Engineer: A tyrosine on a strand, one residue from the end of the chain, marks this site on Prp, a ribosomal processing cysteine protease from Eubacteriales.

The target sequence is: MTKITYTEGGVIFSGHADNPIVCHAISAISQMVANYVADNNWGSVLLADGYLEIRDVNEKYCGNDLFKAMSKALEDIEEEYPGNVKIEYR

The binder is a nanobody, numbered sequentially along its chain, and starts as: EVQLQASGGGFVQPGGSLRLSCAASGAISSVYTMGWFRQAPGKEREFVSAILKSVVELHYYADSVKGRFTISRDNSKNTVYLQMNSLRAEDTATYYCAWKPGRPDPNDYDYWGQGTQVTVSS

Analyst: Every structure and verdict on binding here is computed from a model of the interface, not measured. The starting nanobody has no reliable placement on the target.

Engineer: With S30G in CDR1, would the binder hold on more firmly?

Analyst: Yes, more firmly, by prediction. A defined complex appears, with the backbone of G30 hydrogen-bonded to E8 in a target loop. Glycine's flexibility and lack of a side chain may allow that close approach. This becomes the best design so far.

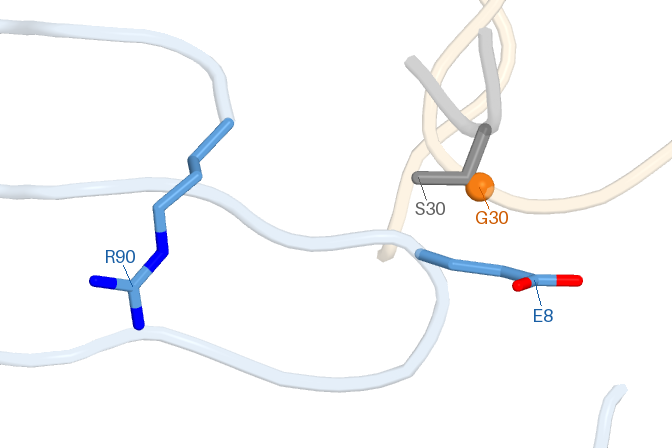
S30G near the target's E8 and R90, with old side chains gray, new ones orange and target residues blue. Here and below, any dashes link polar atoms that lie close in one sampled model; some don't hold up in repeat predictions, and the text doesn't count them.

Engineer: Does adding V55E and L58I in CDR2 gain or lose affinity?

Analyst: It loses a great deal of predicted affinity, and no dependable pose remains. Before the change, V55 nestles among the target's Y6, G9, G10, V57 and F67, making backbone hydrogen bonds with T7, E8 and G63, while the binder's L58 rests on target Y89. Burying a charge in valine's largely nonpolar pocket is probably costly, though the two replacements aren't separated. Neither stays.

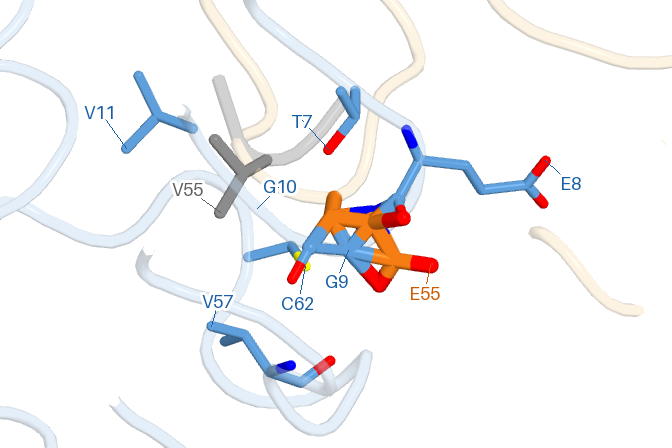
V55E with the target's T7 to V11, V57 and C62.

Engineer: Does V55I alone bind more tightly than the best design so far?

Analyst: No, it is predicted to bind less tightly. Isoleucine keeps most of valine's contacts but loses target Y6 and the backbone bond to E8, and the binder's L58 leaves target Y89. The extra carbon may shift how the loop sits. V55 remains.

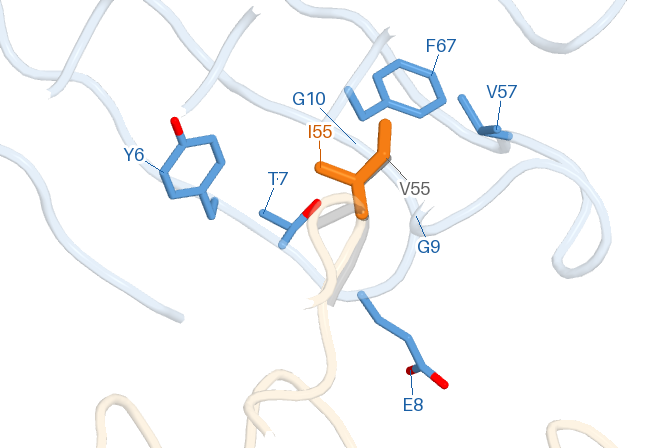
V55I with the target's Y6 to G10, V57 and F67.

Engineer: Does L58K improve recognition of the target?

Analyst: Yes, modelled recognition improves. The leucine's contact with target Y89 gives way to a salt bridge between lysine and target E75. A long, positive side chain plausibly suits a position within reach of that acid. K58 joins G30 in the best design so far.

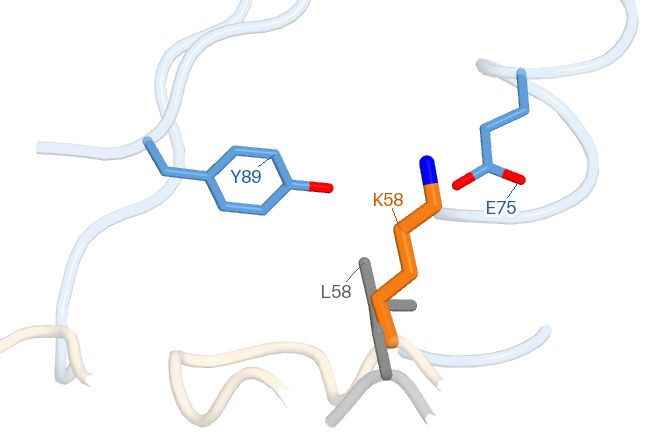
L58K with the target's E75 and Y89.

Engineer: Does binding rise after G30I?

Analyst: No, predicted binding falls. Glycine's backbone bond to target E8 is lost, and isoleucine only grazes that residue. The binder's V55 loses its own backbone bond to E8 too, suggesting that bulk here disturbs both loops. G30 stays.

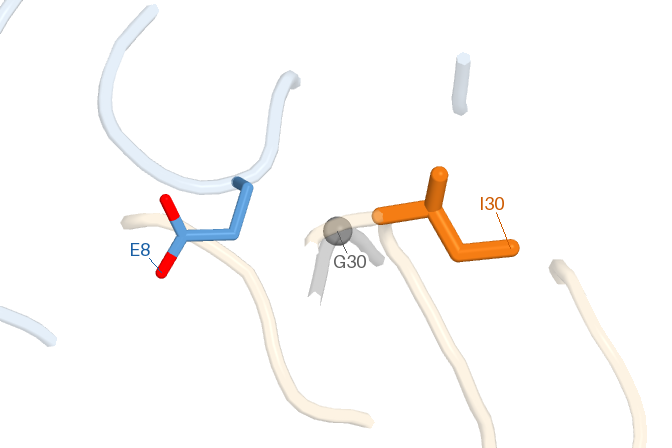
G30I beside the target's E8.

Engineer: With K58 now present, is the V55I variant a poorer binder?

Analyst: No, it is predicted to be about equivalent. Isoleucine again lacks the backbone bond to target E8, but this time keeps Y6 and adds C62, which may compensate. Its effect evidently depends on its neighbors. The design keeps V55.

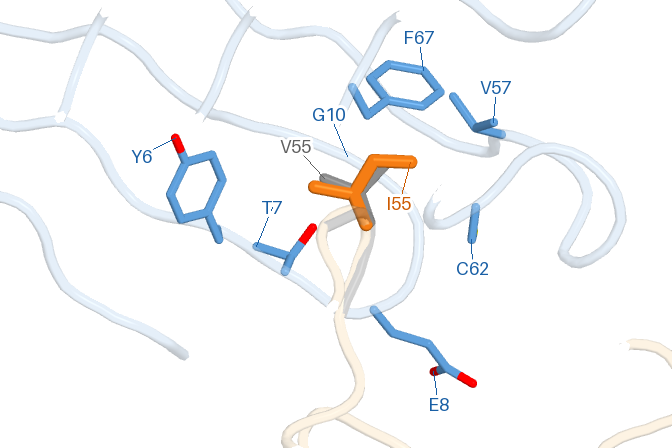
V55I among the target's Y6, T7, E8, G10, V57, C62 and F67.

Engineer: Would E57L in CDR2 give a firmer hold?

Analyst: No, the computed hold is less firm. Glutamate only brushes target G63, whereas leucine settles against it. The binder's K53 also gains a salt bridge to target E8, and its K58 a hydrogen bond to target S71. Those gains don't explain the decline, and the replacement is not kept.

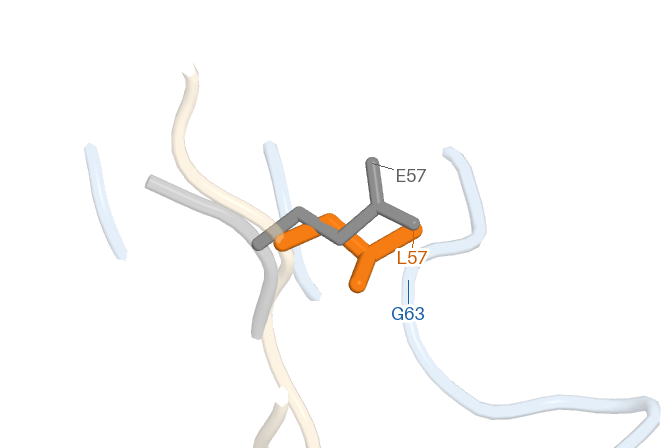
E57L next to the target's G63.

Engineer: What do V31L in CDR1 and S54A in CDR2 do to affinity?

Analyst: The variant loses predicted affinity. V31 lies against the target's T7 and R90, while leucine meets E8 instead. Alanine, like serine, makes only glancing contacts, now missing target Y6 and Y89. The binder's K58 trades its salt bridge with target E75 for contact with Y89. The interface seems to shift, but neither replacement can be singled out, and both are dropped.

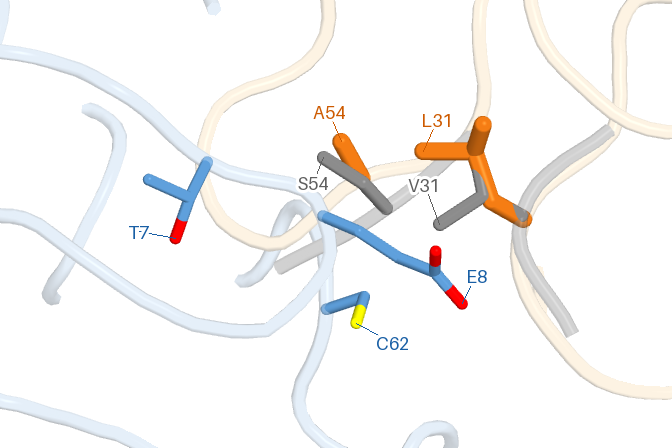
V31L and S54A near the target's T7, E8 and C62, with the old binder laid onto the new pose.

Engineer: Does the variant with L52F and V56L, both in CDR2, bind more tightly?

Analyst: No, far less tightly in the prediction, with no credible placement. In the best design so far, L52 leans on target Y89, and V56 fits against the target's strand residue Y6 and helix residues F67 and S71. Both replacements are hydrophobic but larger, so crowding at either position could be responsible. Neither carries forward.

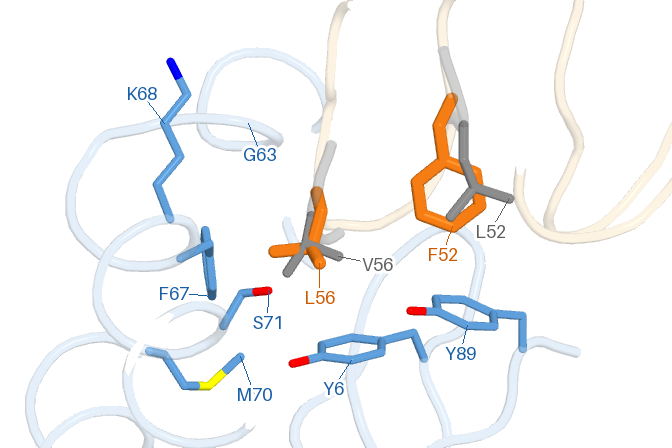
L52F and V56L with the target's Y6, F67, M70, S71 and Y89.

Engineer: Do K53S and S54A in CDR2 improve recognition?

Analyst: No, predicted recognition worsens. K53 lightly touches the target's E8 and E59, while serine has no lasting contact. Alanine keeps most of S54's faint contacts, apart from target Y89. Removing a positive charge near two acids may hurt, though S54A could contribute. Both original residues stay.

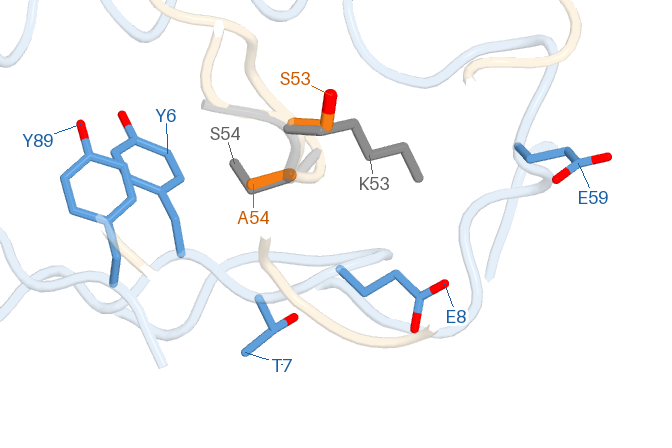
K53S and S54A near the target's Y6, T7, E8, E59 and Y89.

Engineer: Does binding rise with L52I and K58N?

Analyst: No, it falls in the model. Isoleucine preserves leucine's contact with target Y89, while asparagine replaces the salt bridge to E75 with a hydrogen bond to Y89. The binder's K53 gains a salt bridge to target E8, and its S54 moves against Y89. These may not make up for the lost pairing, though L52I could also matter. The pair is set aside.

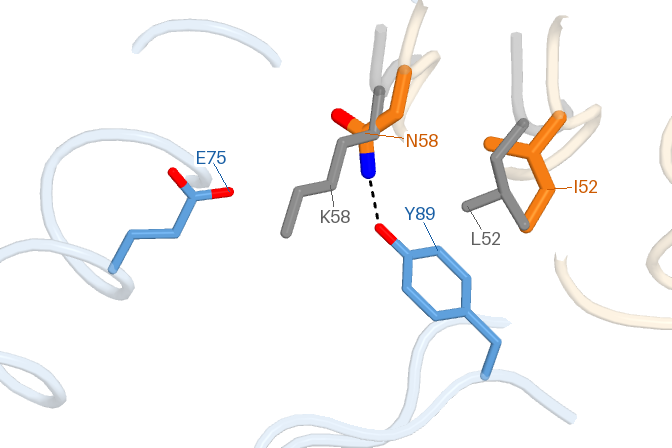
L52I and K58N with the target's E75 and Y89.

Engineer: Is a variant combining V55I and E57L a poorer binder?

Analyst: No, it is predicted to be a better one, although on this same background V55I alone is neutral and E57L alone is worse. I55 gives up target Y6 and the E8 backbone bond, keeping its other contacts. L57 covers target C62 and G63, where glutamate only skims G63.

Elsewhere, the binder's K53 meets target C62, its S54 settles on target Y6, and its framework N75 hydrogen-bonds to the C62 backbone. K58 loses its salt bridge to target E75. Together the replacements seem to reseat the binder against the loop carrying C62, and both enter the best design so far.

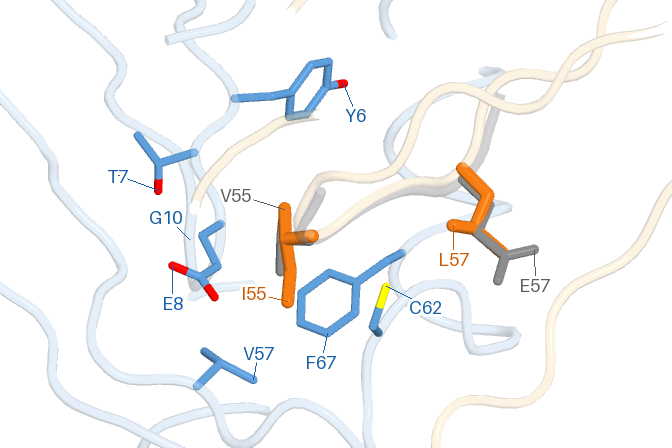
V55I and E57L with the target's Y6, T7, E8, G10, V57, C62 and F67.

Engineer: Would S54R make the grip firmer?

Analyst: No, the predicted grip is far weaker, and the pose becomes uncertain. Serine sits against target Y6, right beside the backbone bonds made by the binder's I55. Arginine probably needs more room than that spot offers. S54 stays.

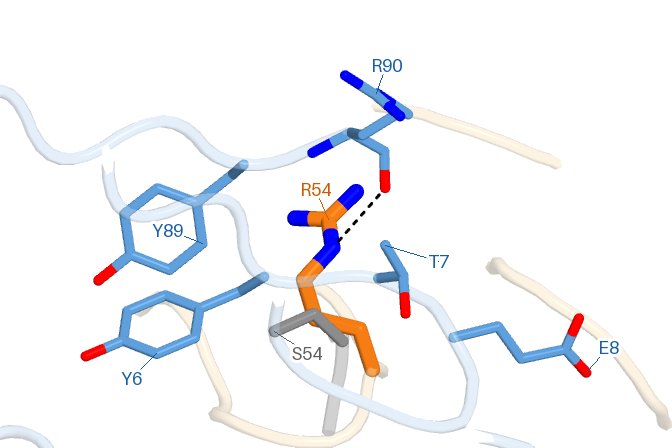
S54R with the target's Y6, T7, E8, Y89 and R90.

Engineer: Does R103W in CDR3 gain or lose affinity?

Analyst: It loses predicted affinity. Arginine hardly reaches target Y89, whereas tryptophan lies against it. That aromatic contact looks attractive and doesn't account for the result. The replacement is dropped.

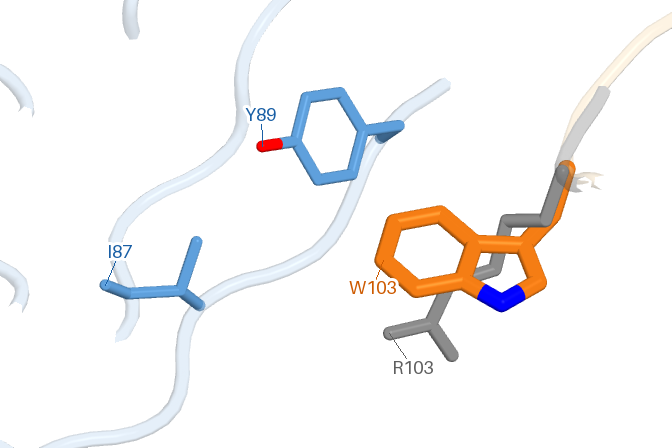
R103W near the target's I87 and Y89.

Engineer: Do I28T and T33S in CDR1 tighten binding?

Analyst: No, predicted binding is about as tight as before. Neither position touches the target consistently, before or after, which fits the lack of effect. The best design so far is unchanged.

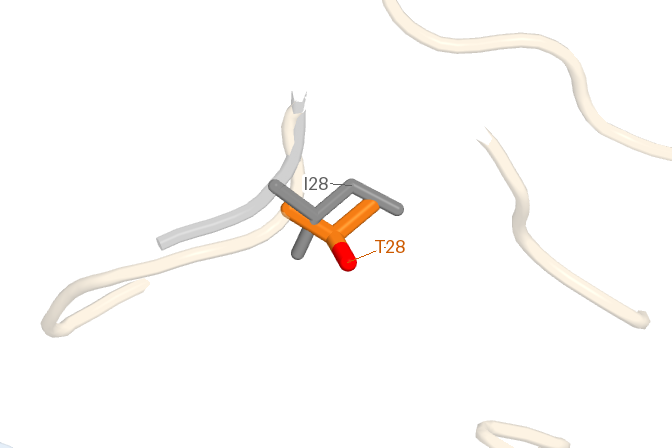
I28T, with no target residue close enough to draw.

Engineer: Do G30N and K53V improve recognition?

Analyst: No, modelled recognition worsens sharply, leaving no trustworthy pose. Before the change, G30 bonds through its backbone to target E8, and K53 lies along the target's E59 and C62. Asparagine adds a side chain where glycine has none, and valine removes lysine's reach and charge. Either could be responsible, and neither is retained.

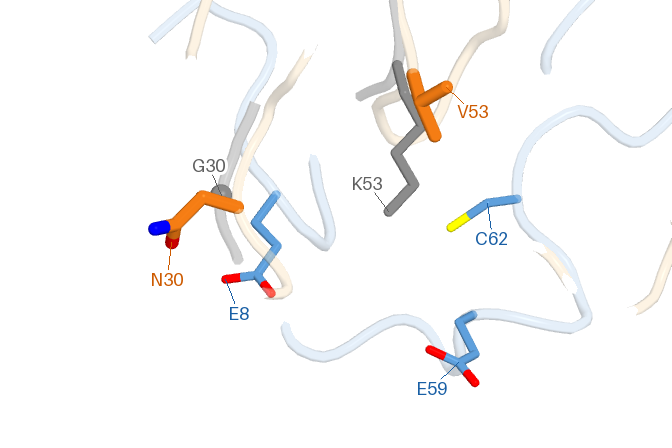
G30N and K53V with the target's E8, E59 and C62.

Engineer: Does binding rise after K53R?

Analyst: No, predicted binding falls steeply, despite the conserved charge. Arginine only brushes the target's E8 and E59, giving up lysine's close fit against E59 and C62. Three other binder contacts go: S54 with target Y6, I55's backbone bond with T7, and N75's bond with C62. The binder's V31 gains target Y89 and a backbone bond to R90, and I55 regains Y6, but evidently these don't compensate. Arginine's broader tip may dislodge the loop, so K53 stays.

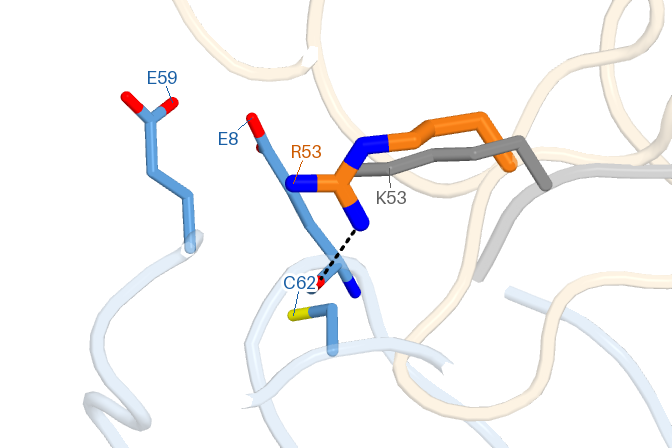
K53R with the target's E8, E59 and C62.

Engineer: Is the variant with I28T and R103K a poorer binder?

Analyst: No, it is predicted to bind better. Position 28 still has no stable contact, and K103 loses arginine's faint touch on target Y89. The binder's K53, however, gains a salt bridge to target E59, so the benefit may be indirect. Neither replacement is tested alone, and both are kept.

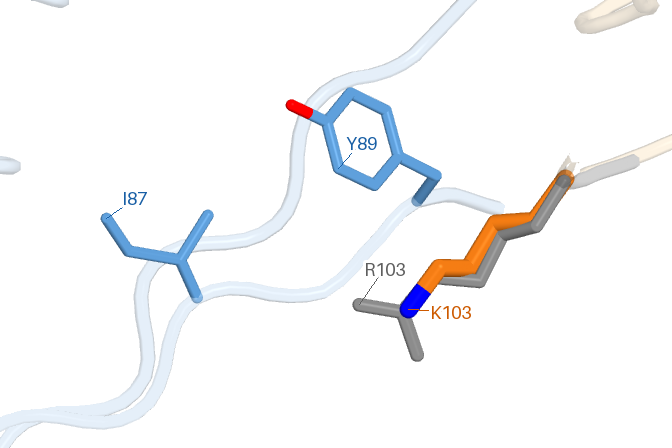
R103K near the target's I87 and Y89.

Engineer: Which design comes out best overall?

Analyst: That last variant, carrying I28T, S30G, V55I, E57L, L58K and R103K. It has a confidently modelled interface and is predicted to bind far better than the start.

Its sequence is: EVQLQASGGGFVQPGGSLRLSCAASGATSGVYTMGWFRQAPGKEREFVSAILKSIVLKHYYADSVKGRFTISRDNSKNTVYLQMNSLRAEDTATYYCAWKPGKPDPNDYDYWGQGTQVTVSS

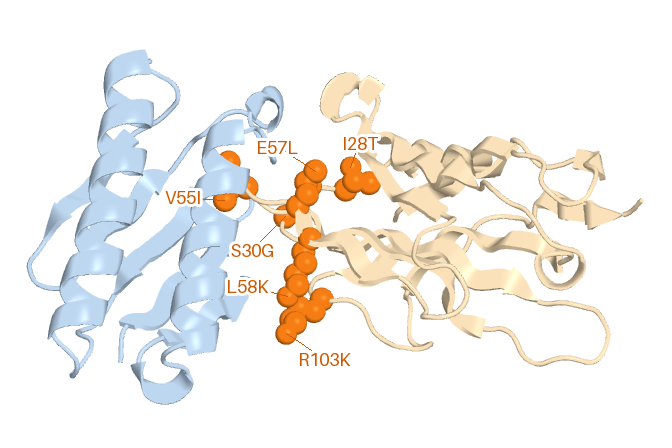
The whole final complex, with the target pale blue, the binder pale orange and side chains that differ from the start as orange spheres.

Engineer: So what does this target want from a binder?

Analyst: The predictions favor an interface carried mainly by CDR2. At its center, a branched hydrophobic residue at binder position 55 fits against the target's G9, G10, V57 and F67, with backbone bonds to T7 and G63. Isoleucine there pays off alongside leucine at binder position 57, which covers target C62 and G63. Modest side chains surround them: the binder's V56 against target Y6, F67 and S71, S54 against Y6, and L52 against Y89.

At position 53 they favor lysine specifically, paired with target E59. From the binder's framework, R73 also forms a salt bridge with E59, and N75 bonds to the backbone of target E59 and C62. In CDR1, glycine at 30 bonds to target E8, and V31 rests on target T7 and R90. Lysine at binder position 58 helps when introduced, though its salt bridge does not last.

They disfavor bulk at binder position 30, arginine at 53 or 54, and tryptophan at 103. With less certainty, because those replacements come in pairs, they also argue against a charge at 55, a short side chain at 53, and larger residues at 31, 52 or 56.